# Fitting a nanobody to the strands of a DUF3568 protein

A tyrosine stands out on one face of our target, a DUF3568 family protein from Francisellaceae. It sits on a strand among isoleucines and lysines, where greasy and charged surfaces meet. Our binder is a nanobody of 119 residues.

The target sequence: MKNMKILTLCLITALVLSACSNNSSLAEDLNSTSKSVVNFINGIFSAEIDNTSVQSVYNATKLALNNNGNYDIKKSDIKDGYAEISGIVKSNKDPFEIKMIKSNNDIINMYIKIGTFGDKQASVNLLSDVRNILGL

The starting nanobody: QVQLVESGGGLVQAGGTLKLSCAASGSNFYALIMAWYRQAPGKQRELVASITIFDDIDYADSVKGRFTISKDNAENTLYLRMNSLKPEDTAVYYCKAIVLRRGRFVDYWGQGTQVTVSS

This is the structural model for those sequences.
Amino acid sequence: MKNMKILTLCLITALVLSACSNNSSLAEDLNSTSKSVVNFINGIFSAEIDNTSVQSVYNATKLALNNNGNYDIKKSDIKDGYAEISGIVKSNKDPFEIKMIKSNNDIINMYIKIGTFGDKQASVNLLSDVRNILGL
Amino acid sequence: QVQLVESGGGLVQAGGTLKLSCAASGSNFYALIMAWYRQAPGKQRELVASITIFDDIDYADSVKGRFTISKDNAENTLYLRMNSLKPEDTAVYYCKAIVLRRGRFVDYWGQGTQVTVSS
């Protein structure tokens, strides 16, 4: 009886420590919420967004950037199966670039680089805002 | 699956030029992070040059100023132009692609192409 409670507590503690102690596991944290598939490599934050279109993600991203207030959009363009938005982060004058690429009919690959070296937290926050606008 | 096929290797005199090509198929080329690696006899495989989907380019210090990585999205082809070749550039050169699949980066490699630089 008591041994099973101790074993259960150890398992919960191990999972919590793993989740709290690994900043390089940001993609794992977002994946565990089942909201999107995310990854961060070479300063590039990447995610798949299901059940959407390039036009919808493009519109939502422009709205999210403008609503945030810390981004100055300098260029935006949309073409068949492809969109891009770029500009300046107002707070530190760093560049940002965002590309949205159709993978198949209802899946969009979104690639985000905020700042010269990539800002994981800003990228996660932007994706979250985009998903909230899309209702996804 | 991504398929990568290198070409353009061969024998060249020191100081010469070669252009390597890597034809890619089986995925959206726009979404690939691509690189050239090389492996000399008895050595570990090492990064030579890389290019991201944002055209961020990185070179190994040993090739900076001599080698140029580029890609052609219309031809689905990655290039490595190698100028001022040295005997120490002799190696098998490999193309690598990294693709996002189901939340993970997956690596794909070509078969390699031999470059031999004679003195």
């Amino acid at each position: 009886m008591k041994n099973m409670k101790i074993l259960t507590l150890c398992l919960i503690t191990a999972l919590v420590l793993s989740a709290c102690s690994n900043n390089s596991s940001l993609a794992e944290d977002l994946n565990s919420t089942s909201k999107s598939v995310v990854n961060f490599i070479n300063g590039i934050f990447s995610a798949e967004i299901d059940n959407t279109s390039v036009q919808s993600v493009y519109n939502a991203t422009k709205l999210a950037l403008n609503n945030n207030g810390n981004y100055d959009i300098k260029k935006s363009d949309i073409k068949d199966g492809y969109a891009e938005i770029s500009g300046i982060v107002k707070s530190n004058k760093d560049p940002f670039e965002i590309k949205m690429i159709k993978s198949n009919n209802d899946i969009i690959n979104m690639y985000i680089k905020i700042g010269t070296f990539g800002d994981k937290q800003a990228s996660v926050n932007l994706l979250s805002d985009v998903r909230n606008i899309l209702g996804l | 699956q991504v398929q990568l096929v290198e070409s353009g290797g061969g024998l060249v005199q020191a100081g010469g030029t070669l252009k390597l090509s890597c034809a890619a198929s089986g995925s959206n080329f726009y979404a690939l992070i691509m690189a050239w690696y090389r492996q000399a006899p008895g050595k570990q495989r090492e990064l030579v040059a890389s290019i991201t989907i944002f055209d961020d380019i990185d070179y190994a210090d040993s090739v900076k100023g001599r080698f140029t990585i580029s890609k052609d999205n219309a031809e689905n082809t990655l290039y490595l132009r190698m100028n001022s070749l040295k005997p120490e550039d002799t190696a098998v050169y490999y193309c690598k692609a990294i693709v996002l699949r189901r939340g993970r980066f997956v690596d794909y490699w070509g078969q390699g192409t031999q470059v031999t630089v004679s003195s």

Every structure and every conclusion about binding here comes from computational prediction, not measurement. Residues are numbered sequentially along each chain, without an antibody numbering scheme.

The tyrosine is the target's Tyr111, and the nanobody's CDR2 loop lies against it, while CDR3 reaches toward the target's Asn39, Ile41 and Ser46. Each mutant is built from the current lead and compared with it, beginning with the starting nanobody.

## CDR2 and CDR3 along the strands

In the model, does F54D/F105V tighten or loosen the complex? It loosens it. The binder's Phe54, in CDR2, normally nestles among the target's Ile44, Glu97, Ile98, Lys99, Tyr111, Ile112 and Lys113, while Phe105, in CDR3, covers Asn39 and Ile41. The mutant cannot be placed reliably, perhaps because a small acid and a valine cover much less surface than the rings did.

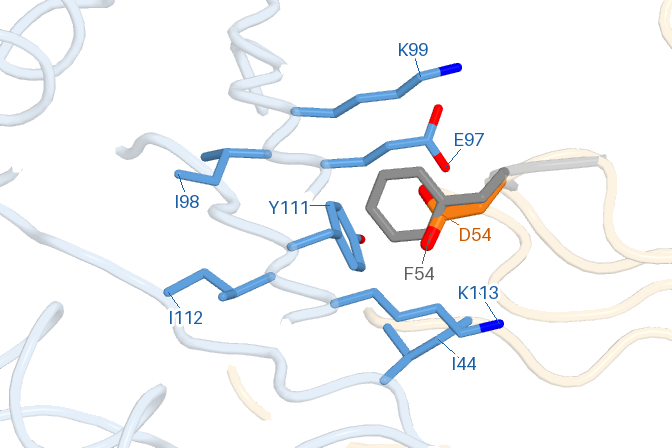
F54D laid onto the earlier pose near Ile44, Tyr111 and Lys113, with the old side chain gray, the new one orange and target residues blue. Throughout, dashed lines are the polar contacts of just the one model drawn; the text goes by what most predictions agree on, which may be fewer bonds.

Is F54Q/F105I predicted to be a stronger or a weaker binder than the current lead? A weaker one, again with no dependable placement. Glutamine is neutral and isoleucine is larger than valine, but neither offers a flat aromatic face.

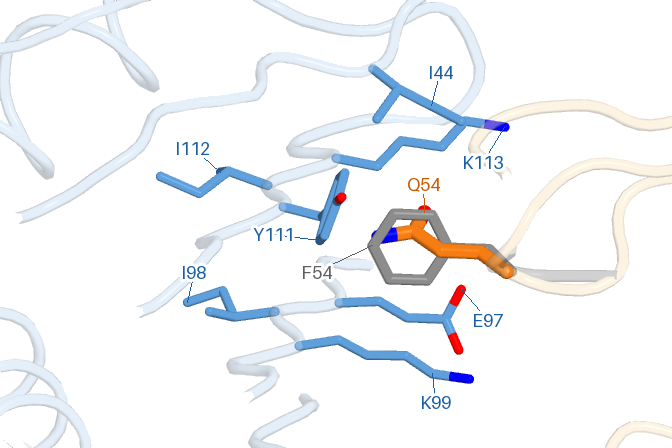
F54Q laid onto the earlier pose beside the target's Ile44, Lys99 and Tyr111.

Is modelled binding worse or better with I53S/R101K? Worse. The binder's Ile53, in CDR2, rests against Tyr111 and makes a backbone hydrogen bond to Lys99, whereas Arg101, in CDR3, only grazes Glu48. The mutant's position is uncertain. Lysine keeps the charge, so serine's loss of hydrophobic bulk is the likelier cause.

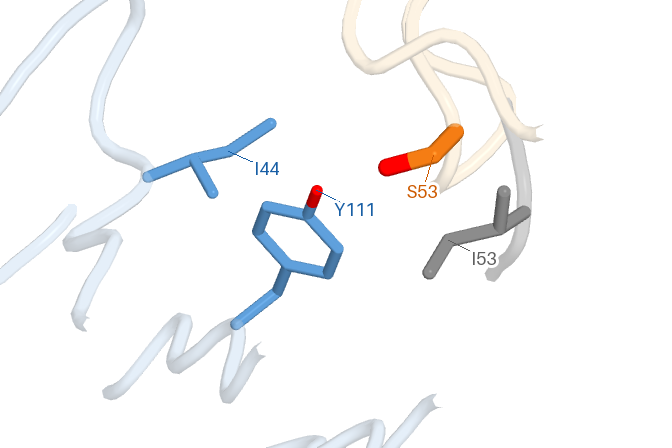
I53S next to the target's Ile44 and Tyr111.

Does G103M/F105S weaken predicted binding? No, it looks about the same. In CDR3, Gly103's backbone hydrogen bond to the target's Asn39 gives way to light methionine contacts with Asn31, Val37 and Asn39, and Ser105 only skims Asn39 and Ile41. The binder shifts, bringing its Ile53 and Leu100 against Ile44, and Leu100 against Ile41 too, which may compensate. The lead stays as it is.

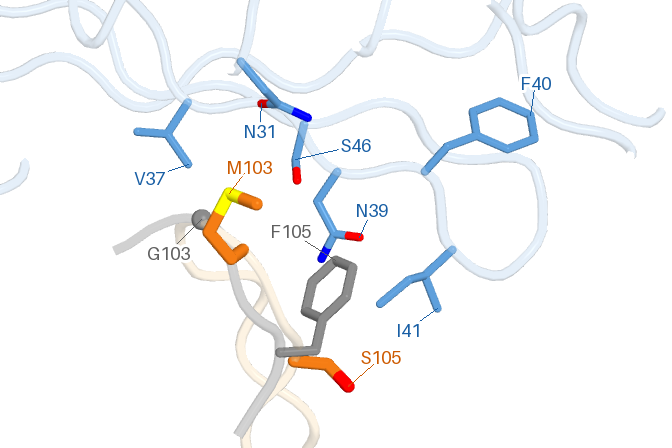
G103M/F105S near the target's Val37, Asn39 and Ile41.

How does F54K/G103L affect the modelled bound state? It destabilises it. A positive charge replaces the ring between the target's Lys99 and Lys113, and leucine restricts the backbone that bonded to Asn39. Either could explain why no clear arrangement emerges.

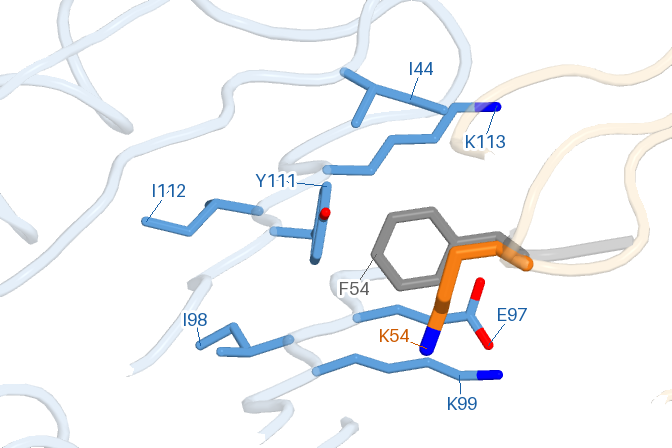
F54K laid onto the earlier pose among the target's Glu97, Lys99 and Lys113.

Does I53L/F54W do anything to predicted binding? Yes, it weakens it. Both CDR2 residues stay hydrophobic, yet the model cannot settle on a complex. Leucine branches differently and tryptophan is larger, so the surface around the target's Tyr111 may be selective about shape.

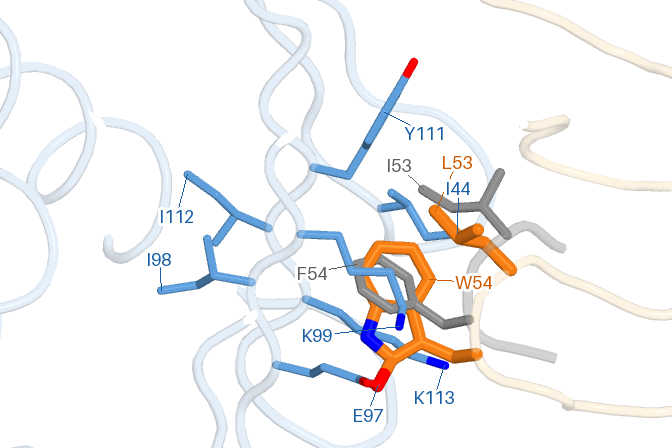
I53L/F54W beside the target's Ile44, Lys99 and Tyr111.

Does Y30F/F54R tighten or loosen the computed complex? It loosens it, leaving no trustworthy placement. The binder's Tyr30, in CDR1, only brushes the target's Ile101 and loses just a hydroxyl. Suspicion falls more on the arginine, which trades a well-surrounded ring for a charge near the target's lysines.

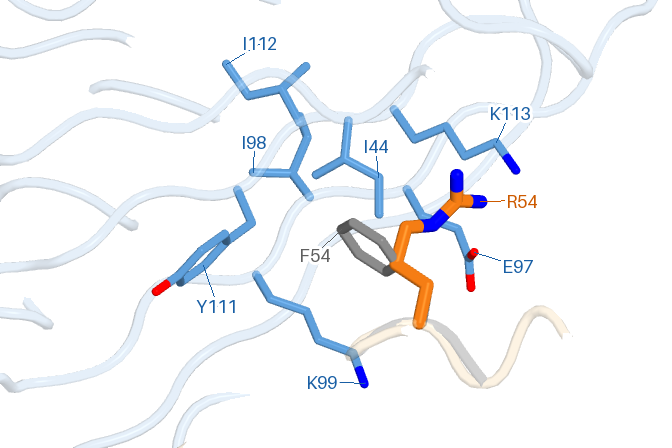
F54R laid onto the earlier pose near the target's Lys99, Tyr111 and Lys113.

Should we expect a stronger or a weaker binder from F54K/R104Q? A weaker one, whose position is again unresolved. The binder's Arg104, in CDR3, had only a glancing contact with Asn39. Lysine at 54 has now fared poorly with two different partners, which points toward the lost phenylalanine.

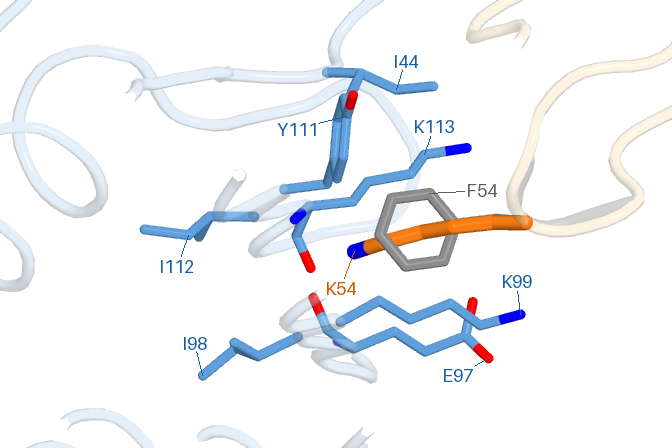
F54K laid onto the earlier pose facing the target's Ile44, Tyr111 and Lys113.

## CDR1 and CDR3 around the target's Ile41

Is predicted binding worse or better with Y30D/F105L? Better, and this mutant becomes the current lead. The binder's Asp30 brushes Ile101 as the tyrosine did, and Leu105 covers Asn39 and Ile41 as the phenylalanine did. Such similar contacts do not explain the gain.

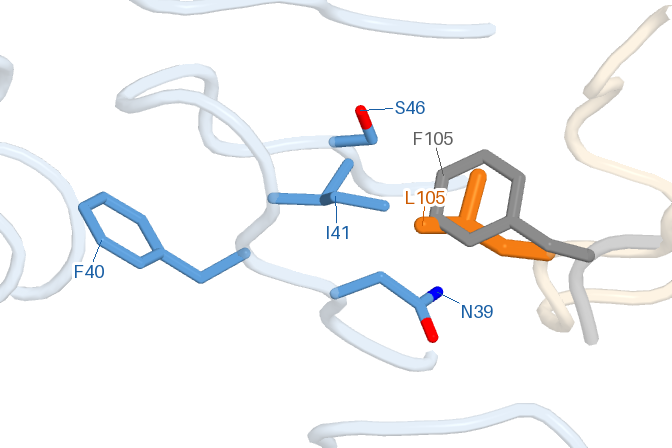
F105L against the target's Asn39 and Ile41.

Does L32H/D58E weaken binding in the model? No, it strengthens it greatly, and both substitutions are carried forward. The binder's Leu32, in CDR1, had no consistent contact. His32 lies against the target's Ile44 and hydrogen-bonds to Ser46 and to the backbone of Ile41 and Ile44. Nearby, Asp30 settles onto Ile101 and Ile33 onto Asn42, although Ile53 loses its packing against Lys99.

Position 58, in CDR2, has no lasting contact either way. Histidine, whose ring can both donate and accept hydrogen bonds, is therefore the probable source of the gain, though it is not tested alone.

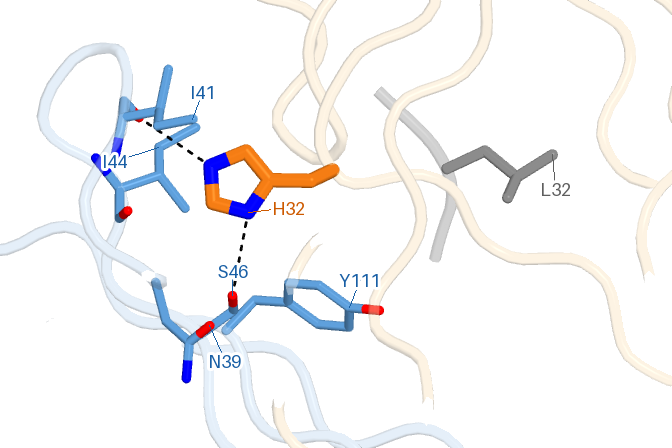
L32H near the target's Ile41, Ile44 and Ser46, with the old binder laid onto the new pose.

What does H32F/G103H do to the predicted bound state? It destabilises it. The binder's Phe32 contacts Ile41, Ile44 and Tyr111, but its ring cannot make histidine's hydrogen bonds. His103 gives up the bond to Asn39 for bonds to Lys35, Glu48 and Asp50, and also leans on Val37. These new contacts apparently do not make up for the old ones.

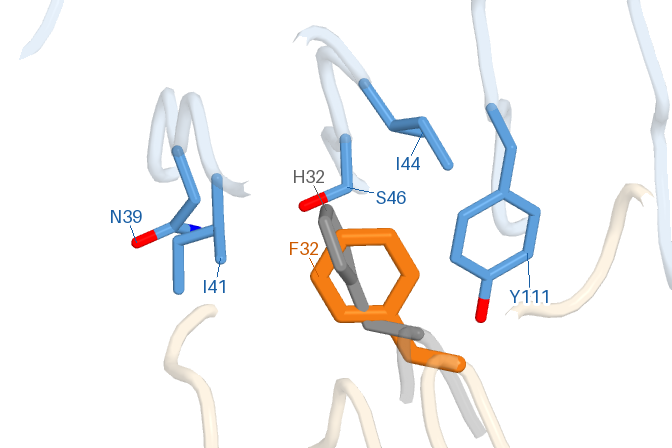
H32F beside the target's Ile41, Ile44, Ser46 and Tyr111.

Does L100P/G103K change computed binding at all? Yes, it weakens it sharply. The binder's Leu100, in CDR3, sat against Ser46, Ala47, Glu48 and Asn109, whereas proline only skims Asn39, Ser46 and Tyr111. Lys103 loses the bond to Asn39 and just reaches Val37. The binder shifts, plausibly because adding proline and removing glycine reshapes the loop.

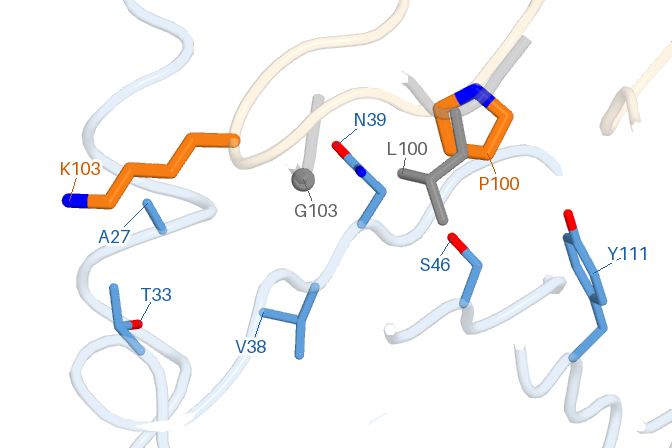
L100P/G103K near the target's Asn39, Ser46 and Tyr111, with the old binder laid onto the new pose.

## The loops around the target's Ile44

Does T52A/R101S tighten or loosen the modelled complex? It tightens it, and the mutant takes over as the current lead. The binder's Thr52, in CDR2, pressed against Ile44, while alanine touches Ile44 and Asn42 only lightly. Position 101 has no regular contact before or after. Leu105 gains a backbone hydrogen bond to Asn39, and Ile33 leaves Asn42. Smaller side chains may let the loops seat more comfortably.

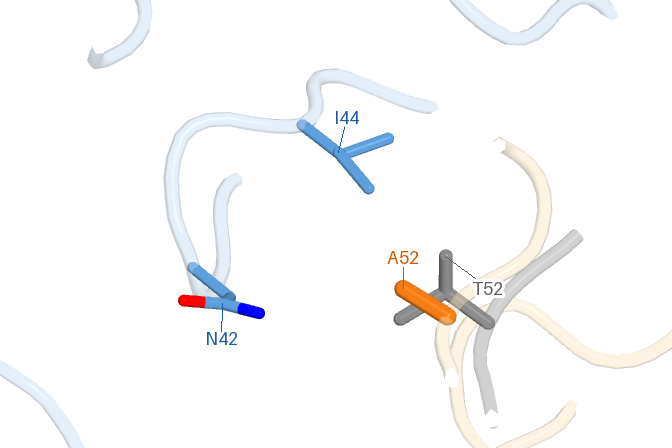
T52A next to the target's Asn42 and Ile44.

Is A52T/I98T a stronger or a weaker binder in the prediction? A weaker one. Thr52 presses on the target's Ile44 again, and the binder's own residue 98, in CDR3, loses its faint contact with Ile41. The nanobody shifts, taking Ile33 off Ile41 and Ile53 off Ile44. This fits a preference for a small residue at 52, but I98T could equally be responsible.

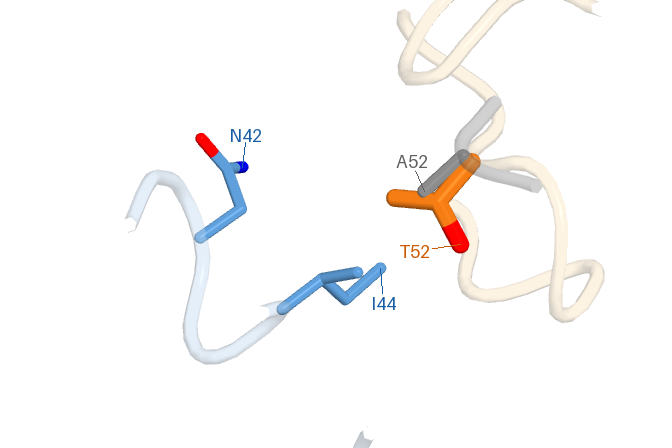
A52T beside the target's Asn42 and Ile44.

Is expected binding worse or better with H32L/L100I? Far worse, with no reliable complex. Leucine cannot reproduce His32's hydrogen bonds around the target's Ile44. Earlier leads managed with Leu32, however, so isoleucine's different branching at 100 may also matter, spoiling the fit along Ser46, Ala47 and Glu48.

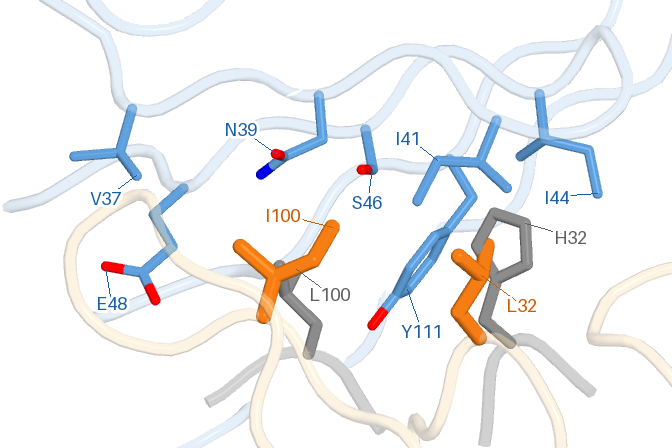
H32L/L100I near the target's Ile41, Ile44, Ser46 and Glu48.

Does I53Y/F54I weaken predicted binding? Yes, severely. The lead sets an aliphatic residue and then an aromatic one against the target's Ile44 and Tyr111. With that order reversed, the model finds no convincing fit, another hint that hydrophobicity alone is not enough.

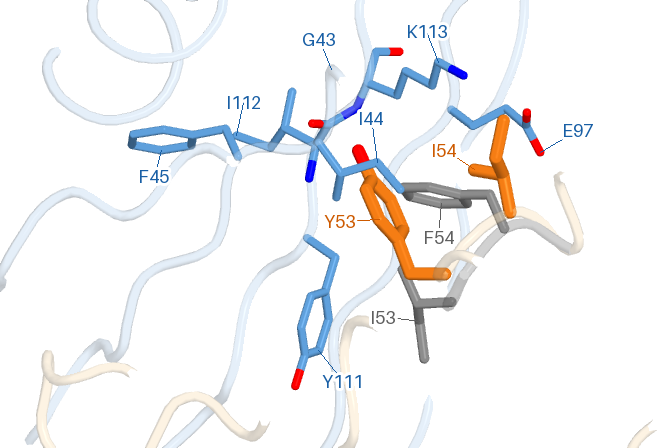
I53Y/F54I laid onto the earlier pose near the target's Ile44, Tyr111 and Lys113.

## The target's Lys113 and Asn39

How does the computed bound state respond to F54S/L105G? It is strongly destabilised, and the binder's location becomes unclear. Serine strips away the ring beside the target's Tyr111 and Lys113, and glycine removes the side chain covering Asn39 and Ile41. Both loops probably lose their footing together.

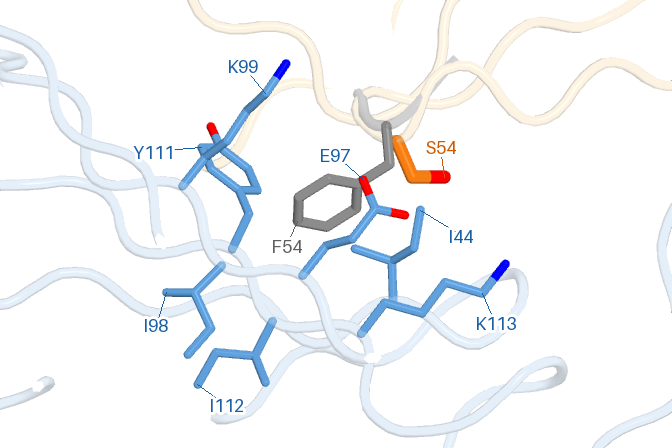
F54S laid onto the earlier pose among the target's Ile44, Tyr111 and Lys113.

Does D56Q/L105F have any effect on modelled binding? Yes, it weakens it greatly. The binder's Asp56, in CDR2, forms a salt bridge with Lys113, but neutral glutamine only grazes Lys113 and Ile44. Phe105 leaves Asn39 and Ile41 and merely brushes Ser46. The binder shifts, and His32 loses its bond to Ile44's backbone. Phenylalanine fitted at 105 in the starting design, so the lost charge is a plausible cause, though the ring may no longer suit this lead.

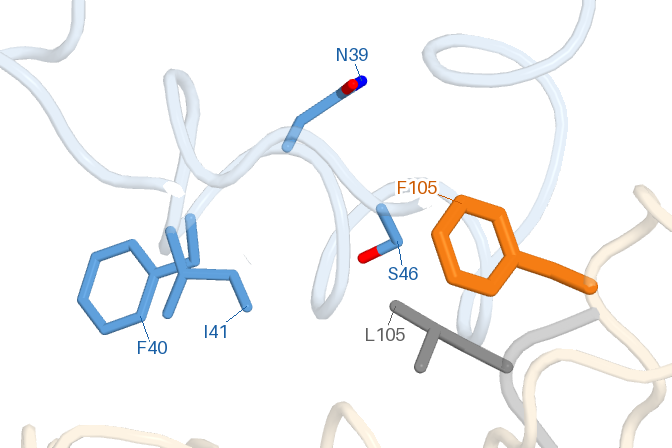
L105F near the target's Asn39, Ile41 and Ser46.

## What this surface asks of a binder

The best design overall carries Y30D/L32H/T52A/D58E/R101S/F105L. It is predicted to bind far better than the starting nanobody, with a confidently modelled interface.

Its sequence: QVQLVESGGGLVQAGGTLKLSCAASGSNFDAHIMAWYRQAPGKQRELVASIAIFDDIEYADSVKGRFTISKDNAENTLYLRMNSLKPEDTAVYYCKAIVLSRGRLVDYWGQGTQVTVSS

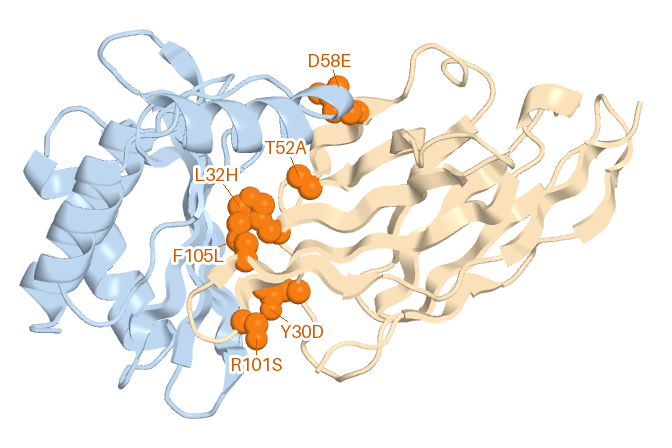
The whole final complex, with the target pale blue, the binder pale orange and side chains that differ from the start as orange spheres.

In CDR2, the predictions favor Ile53 and Phe54 against the target's Ile44 and Tyr111, with an acid at 56 to meet Lys113. Every mutant that replaces Phe54 fares worse, whether the newcomer is charged, polar, aliphatic or a larger aromatic, although each also carries a second substitution. A small residue at 52 appears helpful.

In CDR1, they favor histidine at 32, where it can hydrogen-bond to the target's Ser46 and exposed backbone. Asp30 also ends up making hydrogen bonds, to the target's Asn109 and Tyr111.

In CDR3, they favor leucine at 100 along the target's Ser46 to Glu48 and leucine at 105 over Asn39 and Ile41. Gly103 supplies a backbone bond to Asn39, though one mutant breaks even without it.

The models argue against reshaping the pair at 53 and 54, putting a purely hydrophobic residue at 32, neutralising 56 or placing proline at 100. Because all substitutions come in pairs, each of these preferences remains an inference.